Side-chain recognition between a minibinder and (R)-specific enoyl-CoA hydratase

The target is (R)-specific enoyl-CoA hydratase, an enzyme that adds water across the double bond of enoyl-CoA substrates.

Target sequence: MTERVEIEQRGRYADELAVGQVYLHRPGRTLTEADNVLFTTLTMNPQALHLDHAYAAAQPFGRPLVNSMLSLSTLVGLAVGQTTQGTLVAQLGLGEIAFPKPVFHGDTLYGRSEVTAIRESSSRPGQRIVTFAMTGENQHGDVVVRAQRTCLMWTAQAHAEAKAKAADAAGTGERA

The site runs from a helical face bearing E33, A34, V37, L38, T41 and L42, through a loop containing M44, N45 and P46, to a mostly helical stretch that includes A48, L51, D52, H53 and A54. Much of it is nonpolar, with negative charges at E33 and D52. The binder is a 79-residue miniprotein that presents two helices to this surface.

Starting binder sequence: HSSSSASAEARRRMMMRILRQTMRNAKEMLRQQKASGEISDAQARRMARTIVRGFREAGAAAGVSDEDFERLLQSVLSE

Backbone model:
């Protein structure tokens, strides 16, 4: 008797979360000059602090800085697999954003998310509003980015019902 | 979950598209900064060297050959 079990990689449904849970996101991500240049130019940011080594050498930190928006985006990305992959309805907001220490090319960012609030959505039954306190640390344990992330997330039951309804609407259930 | 070779070629093609657009963005960004007086000609050249180095590194990681990278770069510069 051989039966293959398929285990889908996903985040958490809202009903699997509890206030006080802490997710340690692994592996980390090393941020390179290539990453920084690609992100900064993609987003039309002309800052010499990111793109001009001679300019940066004359500034207080003495080296080009990794774009703080790249650090923030990476922190969110590191969290997706354990938290919101396949279970997110929408990201509602980012707040309380801070960059306490600089990030340099070659630093590795490690992410962490704590569930700080979960509340019902009165207009969206089967969906909950979840708040995460997120921090990103470098390889030395320095906090280099933090943010509050607010997400509208499925419960398991509501997501299953929504998927079943979508499959019926696709017309495969005609007359048996 | 097909061939890793097909996936590698898809990543290379996607990187080429990204590089083309970001090279165009960078070119226009530097032009605007020079025209506004925000950066000198020397600063623009230093920034361009950093930008090209970063793009080449990103291309190489995605399987873009040095030859294809240089061809792409010259194509964008000639626009």
């Amino acid at each position: 008797m051989t039966e293959r079990v398929e285990i889908e990689q996903r985040g958490r449904y809202a009903d699997e979360l509890a206030v006080g849970q802490v997710y340690l996101h692994r592996p980390g991500r090393t941020l390179t000059e290539a990453d920084n240049v690609l992100f900064t130019t993609l987003t039309m940011n002309p800052q010499a602090l990111h793109l001009d080594h001679a300019y940066a050498a004359a500034q207080p930190f003495g080296r080009p800085l990794v774009n703080s928006m790249l650090s923030l985006s990476t922190l969110v990305g590191l969290a997706v697999g354990q938290t919101t992959q396949g279970t997110l309805v929408a990201q509602l907001g980012l707040g309380e954003i801070a960059f306490p220490k600089p990030v340099f090319h070659g630093d590795t960012l490690y992410g962490r998310s704590e569930v700080t609030a979960i509340r019902e959505s009165s207009s969206r039954p089967g969906q909950r509003i979840v708040t995460f306190a997120m921090t990103g640390e470098n390889q030395h344990g320095d906090v280099v980015v933090r943010a509050q992330r607010t997400c509208l997330m499925w419960t398991a039951q509501a997501h299953a019902e929504a998927k079943a309804k979508a499959a019926d609407a696709a017309g495969t259930g005609e007359r048996a | 979950h097909s061939s890793s070779s097909a996936s590698a070629e898809a990543r290379r093609r996607m990187m080429m598209r990204i590089l083309r657009q970001t090279m165009r963005n960078a070119k226009e960004m530097l032009r605007q900064q020079k025209a506004s007086g925000e950066i000198s000609d020397a600063q623009a050249r230093r920034m361009a060297r950093t930008i090209v180095r970063g793009f080449r590194e990103a291309g190489a990681a995605a399987g873009v050959s040095d030859e294809d990278f240089e061809r792409l770069l010259q194509s964008v510069l000639s626009e």

Its first helix lies against target T41, L42 and the loop, while its second meets both the helical face and the region around target L51. All structures and binding effects described here are computed predictions, not measurements. Each step mutates the working design, meaning the best variant so far, and is judged against it.

Step 1 makes F55L in the binder's second helix, where phenylalanine rests against target V37, L38 and T41. Against the starting design, the mutation is predicted to give a better binder, and it is carried forward. Leucine keeps V37 and L38 but gives up T41. Binder A26 also leaves T41, while binder N25 gains hydrogen bonds to the backbone of target T41 and L42. The smaller side chain may let the neighbouring helix settle more favorably.

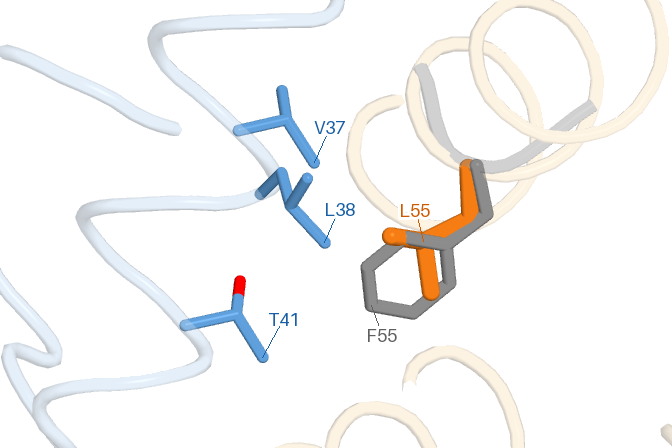
F55L beside target V37, L38 and T41, with the old side chain in gray, the new one in orange and target residues in blue. Dashes in these pictures mark polar contacts in a single prediction; the text counts only contacts that most of the models share.

Step 2 makes T22A in the first helix, where threonine touches target L38 and L42. Under this mutation, predicted affinity goes up, and T22A joins the working design. Alanine retains L42, and binder I18 now reaches that residue too. Alanine favors a helix more than threonine does, and removing a hydroxyl group may also suit this leucine-lined surface.

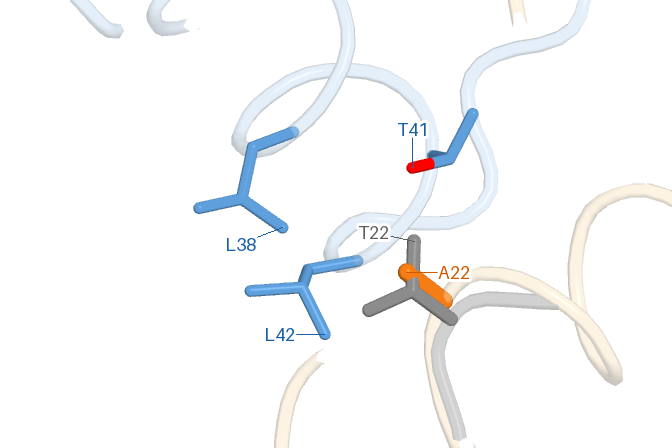
T22A beside target L38, T41 and L42.

Step 3 combines A26L and E57V. Binder A26 only grazes target T41, and binder E57 only grazes target A34. In short, the pair likely binds far worse, and it is set aside. Valine sits against A34, but leucine still makes little contact with T41. Binder N25 and E28 gain contacts with target T41 and M44, respectively, while binder L55 loses target V37. Crowding at position 26 or valine's weak preference for helices could be responsible, but the effects cannot be separated.

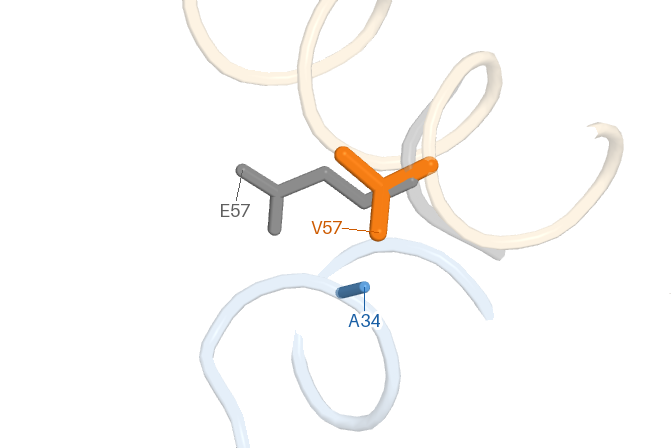
E57V beside target A34.

Step 4 makes L55H, replacing the leucine that touches target V37 and L38. With histidine in place, the modelled complex stays about as strong as before, and the working design keeps leucine. Histidine loses V37, retains L38 and hydrogen-bonds to target T41, while binder M15 and A26 pick up target L38 and T41, respectively. These gains plausibly offset the lost nonpolar contact.

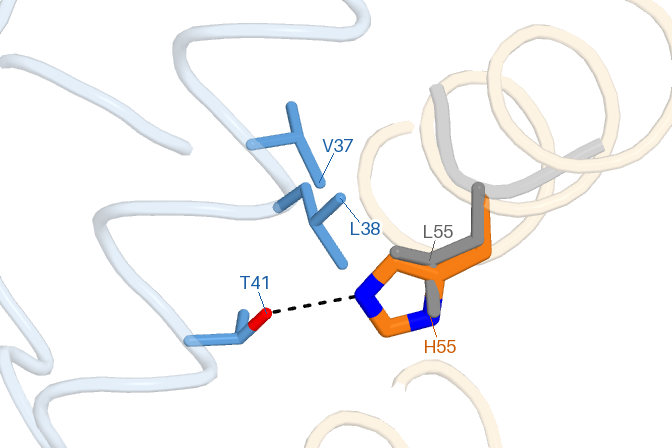
L55H beside target V37, L38 and T41.

Step 5 pairs M47D with L55Y. The methionine lies against target L51 and D52, and the leucine against target V37 and L38. Relative to the working design, the pair is predicted to make a far poorer binder, and it is dropped. No reliable bound arrangement emerges, so the new contacts are unknown. Aspartate could be repelled by target D52, and tyrosine could be too large, but neither is tested alone.

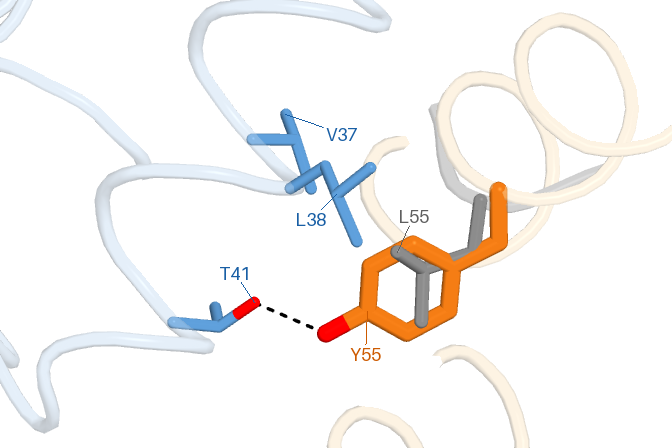
L55Y with target V37, L38 and T41.

Step 6 makes L55F, returning phenylalanine to the spot where leucine meets target V37 and L38. Computed affinity goes down, so leucine stays. The ring touches both residues and adds target T41, which shows that wider contact need not mean a better fit. As in step 1, the position seems to prefer something smaller than a six-membered aromatic ring.

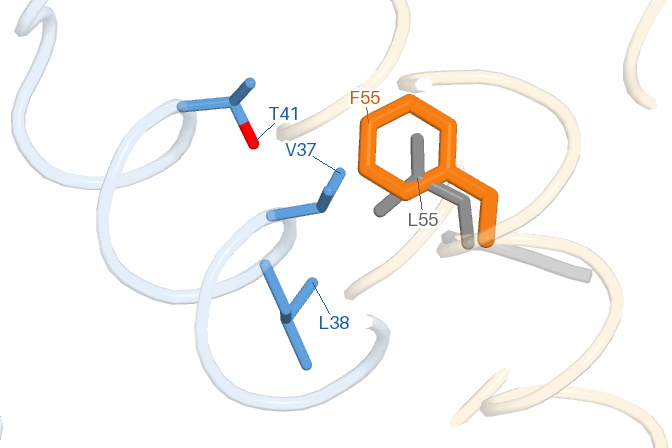
L55F beside target V37, L38 and T41.

Step 7 combines N25R and I51L. Binder N25 hydrogen-bonds to the backbone of target T41 and L42 and touches M44, while binder I51 nestles among target V37, T41 and L51. The likely result is much worse binding, and neither mutation is kept. The binder cannot be placed on the target with confidence. Arginine may be too long to reproduce the backbone bonds, and leucine may fit differently from isoleucine, so either could contribute.

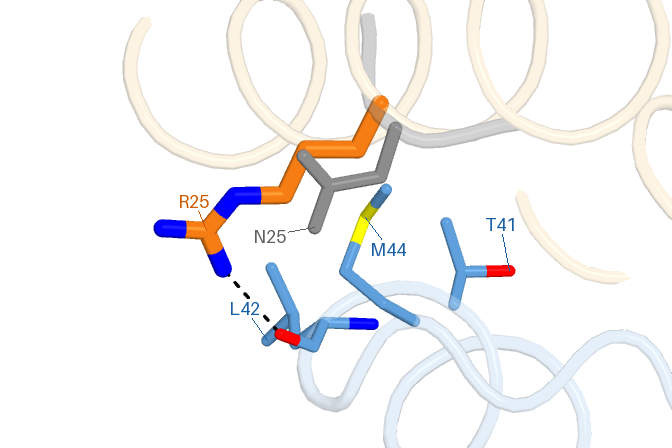
N25R with target T41, L42 and M44.

Step 8 makes I18V, trimming a first-helix side chain that leans on target L38 and L42. The complex is expected to remain about as stable, and isoleucine is retained. Valine reaches both leucines, which suggests that the extra carbon of isoleucine adds little.

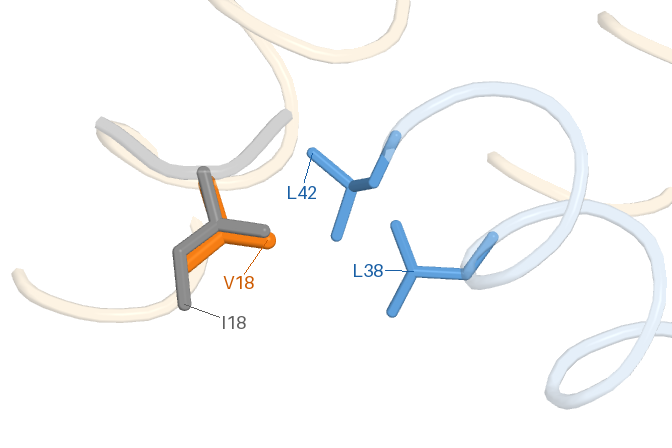
I18V beside target L38 and L42.

Step 9 makes R53K in the second helix, where arginine forms a salt bridge with target E33 and a hydrogen bond with target H53. Against the working design, the mutation is predicted to leave binding essentially unchanged, and it is not adopted. Lysine preserves the salt bridge but loses the bond to H53, so that bond appears dispensable.

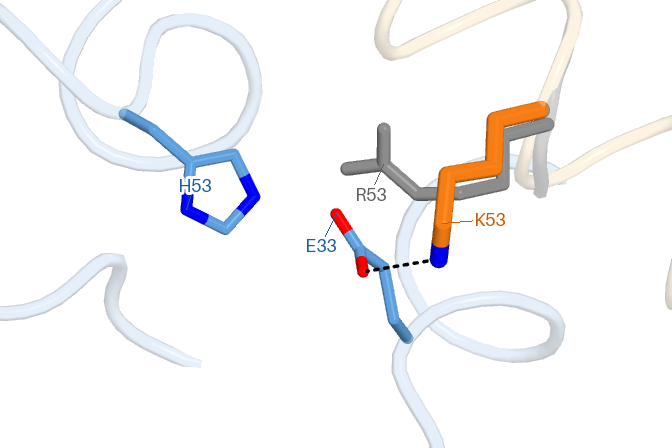
R53K beside target E33 and H53.

Step 10 makes N25K alone, replacing the asparagine that bonds to the backbone of target T41 and L42 and touches M44. Under this mutation, predicted affinity falls sharply, and asparagine stays. Lysine lies along L42 and M44 without the hydrogen bonds, and binder M29 and I51 both lose target T41. The short amide probably fixes the helix at a spacing that supports the surrounding contacts, which a long, flexible amine does not reproduce.

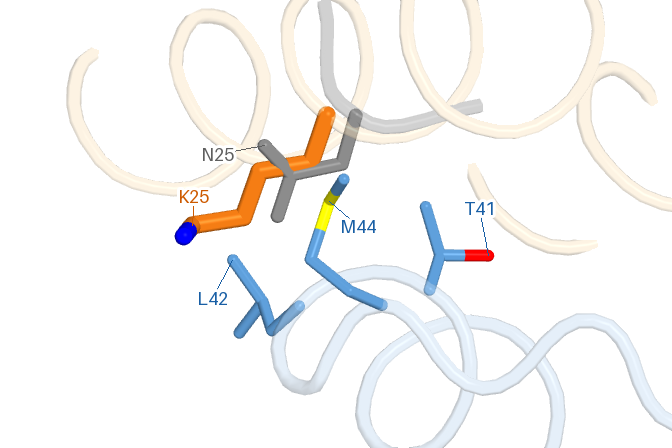
N25K beside target T41, L42 and M44.

Step 11 makes M29K in the first helix, where methionine spreads across target T41, M44, N45 and P46. In brief, binding is likely worse, and the mutation is discarded. Lysine keeps only M44 and P46, and binder I18 and A22 lose target L42. Although the side chains are similar in length, a charged tip needs water and probably lies less comfortably against the loop than methionine does.

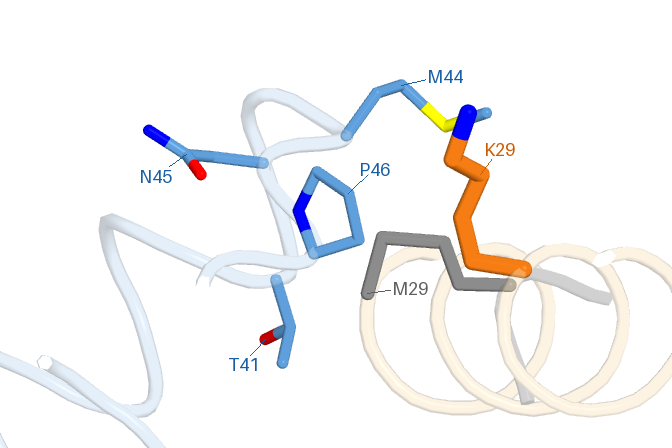
M29K beside target T41, M44, N45 and P46.

Step 12 combines M47Y and I51L. Binder M47 contacts target L51 and D52, and binder I51 contacts target V37, T41 and L51. Owing to the pair, the modelled complex weakens greatly, and the working design stands. Tyrosine hydrogen-bonds to the backbone of target P46 and A48 and touches A48 and D52, but leaves target L51. The new leucine keeps only target L51, and binder Q43 loses its hydrogen bond to target D52. The new bonds apparently cannot repay these losses, though each mutation's share is unknown.

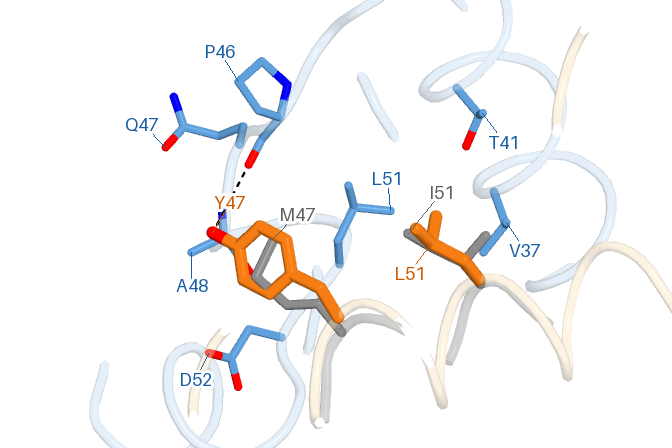
M47Y and I51L with target residues including V37, T41, P46, A48, L51 and D52.

Step 13 pairs R49A with I51M. Binder R49 has no persistent partner on the target, whereas I51 touches target V37, T41 and L51. Compared with the working design, this variant is predicted to be a poorer binder, and it is set aside. Methionine holds target V37 and L51 but misses T41. Isoleucine's compact, branched shape may fill the space better, although an indirect cost of removing R49 cannot be excluded.

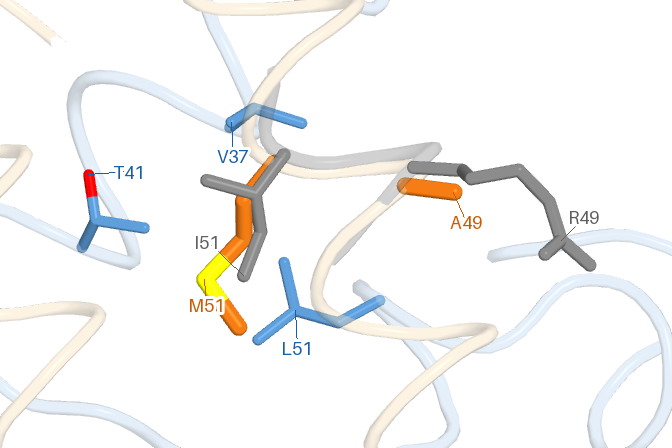
I51M and R49A with target V37, T41 and L51.

Step 14 makes M47L alone, exchanging the methionine beside target L51 and D52 for another nonpolar residue. Computed affinity drops steeply, and methionine is retained. Leucine touches the same target residues, yet binder Q33 loses target P46, binder Q43 loses its bond to target D52, and binder T50 no longer rests on target L51. A branched side chain may hold its neighbours away from a surface to which flexible methionine can conform.

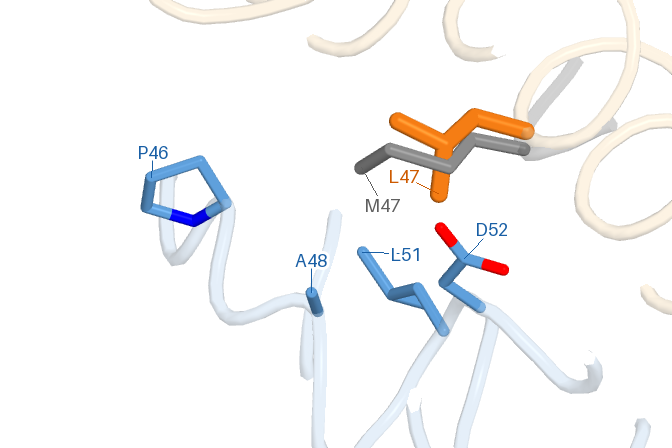
M47L beside target P46, A48, L51 and D52.

Step 15 makes R46Q in the second helix, where arginine forms a salt bridge with target D52 and touches target A54. The likely outcome is far worse binding, so arginine stays. Glutamine only brushes those residues. Being shorter and neutral, it cannot supply the ion pair, and this probably accounts for the loss.

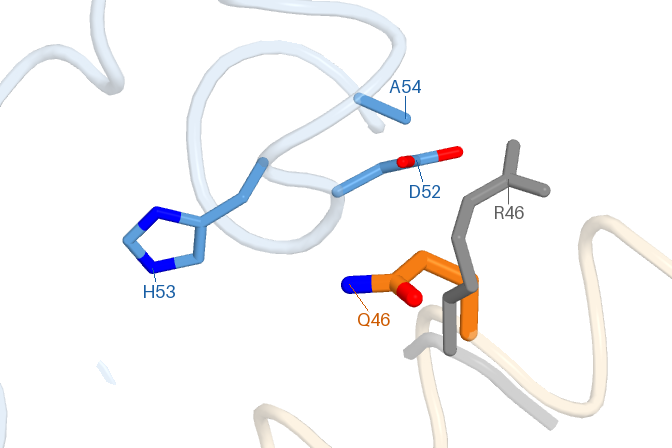
R46Q beside target D52, H53 and A54.

Step 16 combines E28M in the first helix with A62G in the second. Neither original residue makes lasting contact with the target. Owing to the pair, the modelled complex strengthens, and both mutations enter the working design. Methionine now lies against target M44, while glycine has no steady partner. The added nonpolar contact is a plausible explanation, but neither mutation is tested separately.

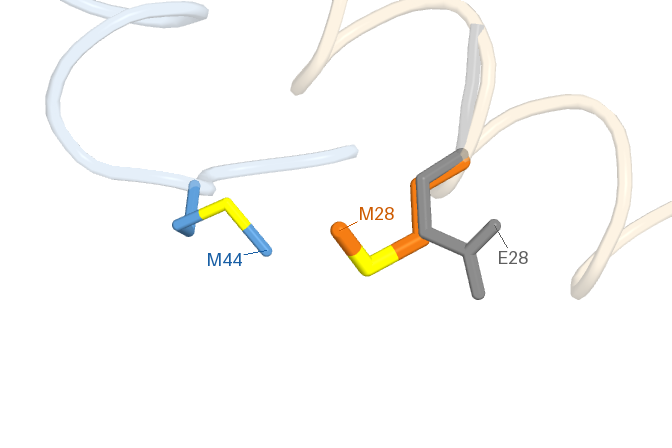
E28M beside target M44.

Step 17 makes R53M, replacing the arginine that pairs with target E33 and hydrogen-bonds to target H53. Against the working design, the mutation is predicted to leave binding about the same, and arginine is kept. Methionine finds no consistent contact, while binder E57 comes to rest on target A34. The salt bridge to E33 seems to offer little net benefit, perhaps because water competes well for both charges.

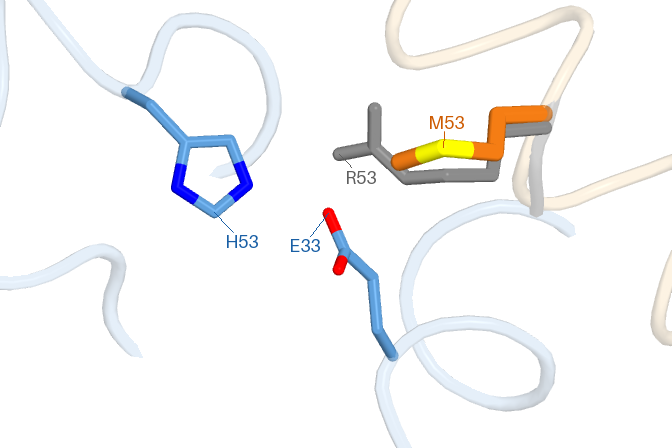
R53M with target E33 and H53.

The best design of the series is the one from step 16. It carries T22A, E28M, F55L and A62G, has a confidently modelled interface, and is predicted to bind far better than the start.

Final binder sequence: HSSSSASAEARRRMMMRILRQAMRNAKMMLRQQKASGEISDAQARRMARTIVRGLREAGAAGGVSDEDFERLLQSVLSE

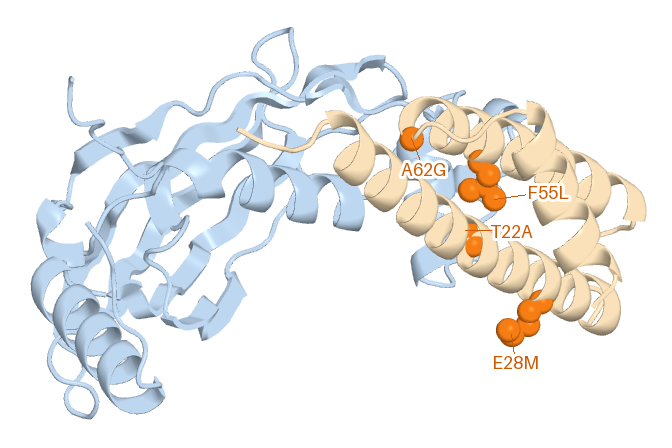
The whole final complex, with the target in pale blue, the binder in pale orange and side chains that differ from the start as orange spheres.

On the binder's first helix, the predictions favor asparagine at 25 to bond with the backbone of target T41 and L42, and methionine at 29 to cover the adjoining loop. Lysine is disfavored at both positions. Alanine suits 22 better than threonine, and either isoleucine or valine serves at 18 against target L38 and L42. Methionine at 28, beside target M44, is supported only in company with glycine at 62.

On the second helix, the predictions favor arginine at 46 to pair with target D52 and methionine at 47 against target L51 and D52, where even leucine is costly. Isoleucine is the safest choice at binder position 51, although its replacements all come with other mutations. Position 55 accepts leucine or histidine more readily than phenylalanine, and position 53 tolerates losing its charge. Overall, the modelled site favors closely fitted nonpolar side chains, held by the backbone hydrogen bonds and the ion pair with target D52, and it disfavors bulk, branching or charge that disturbs this fit.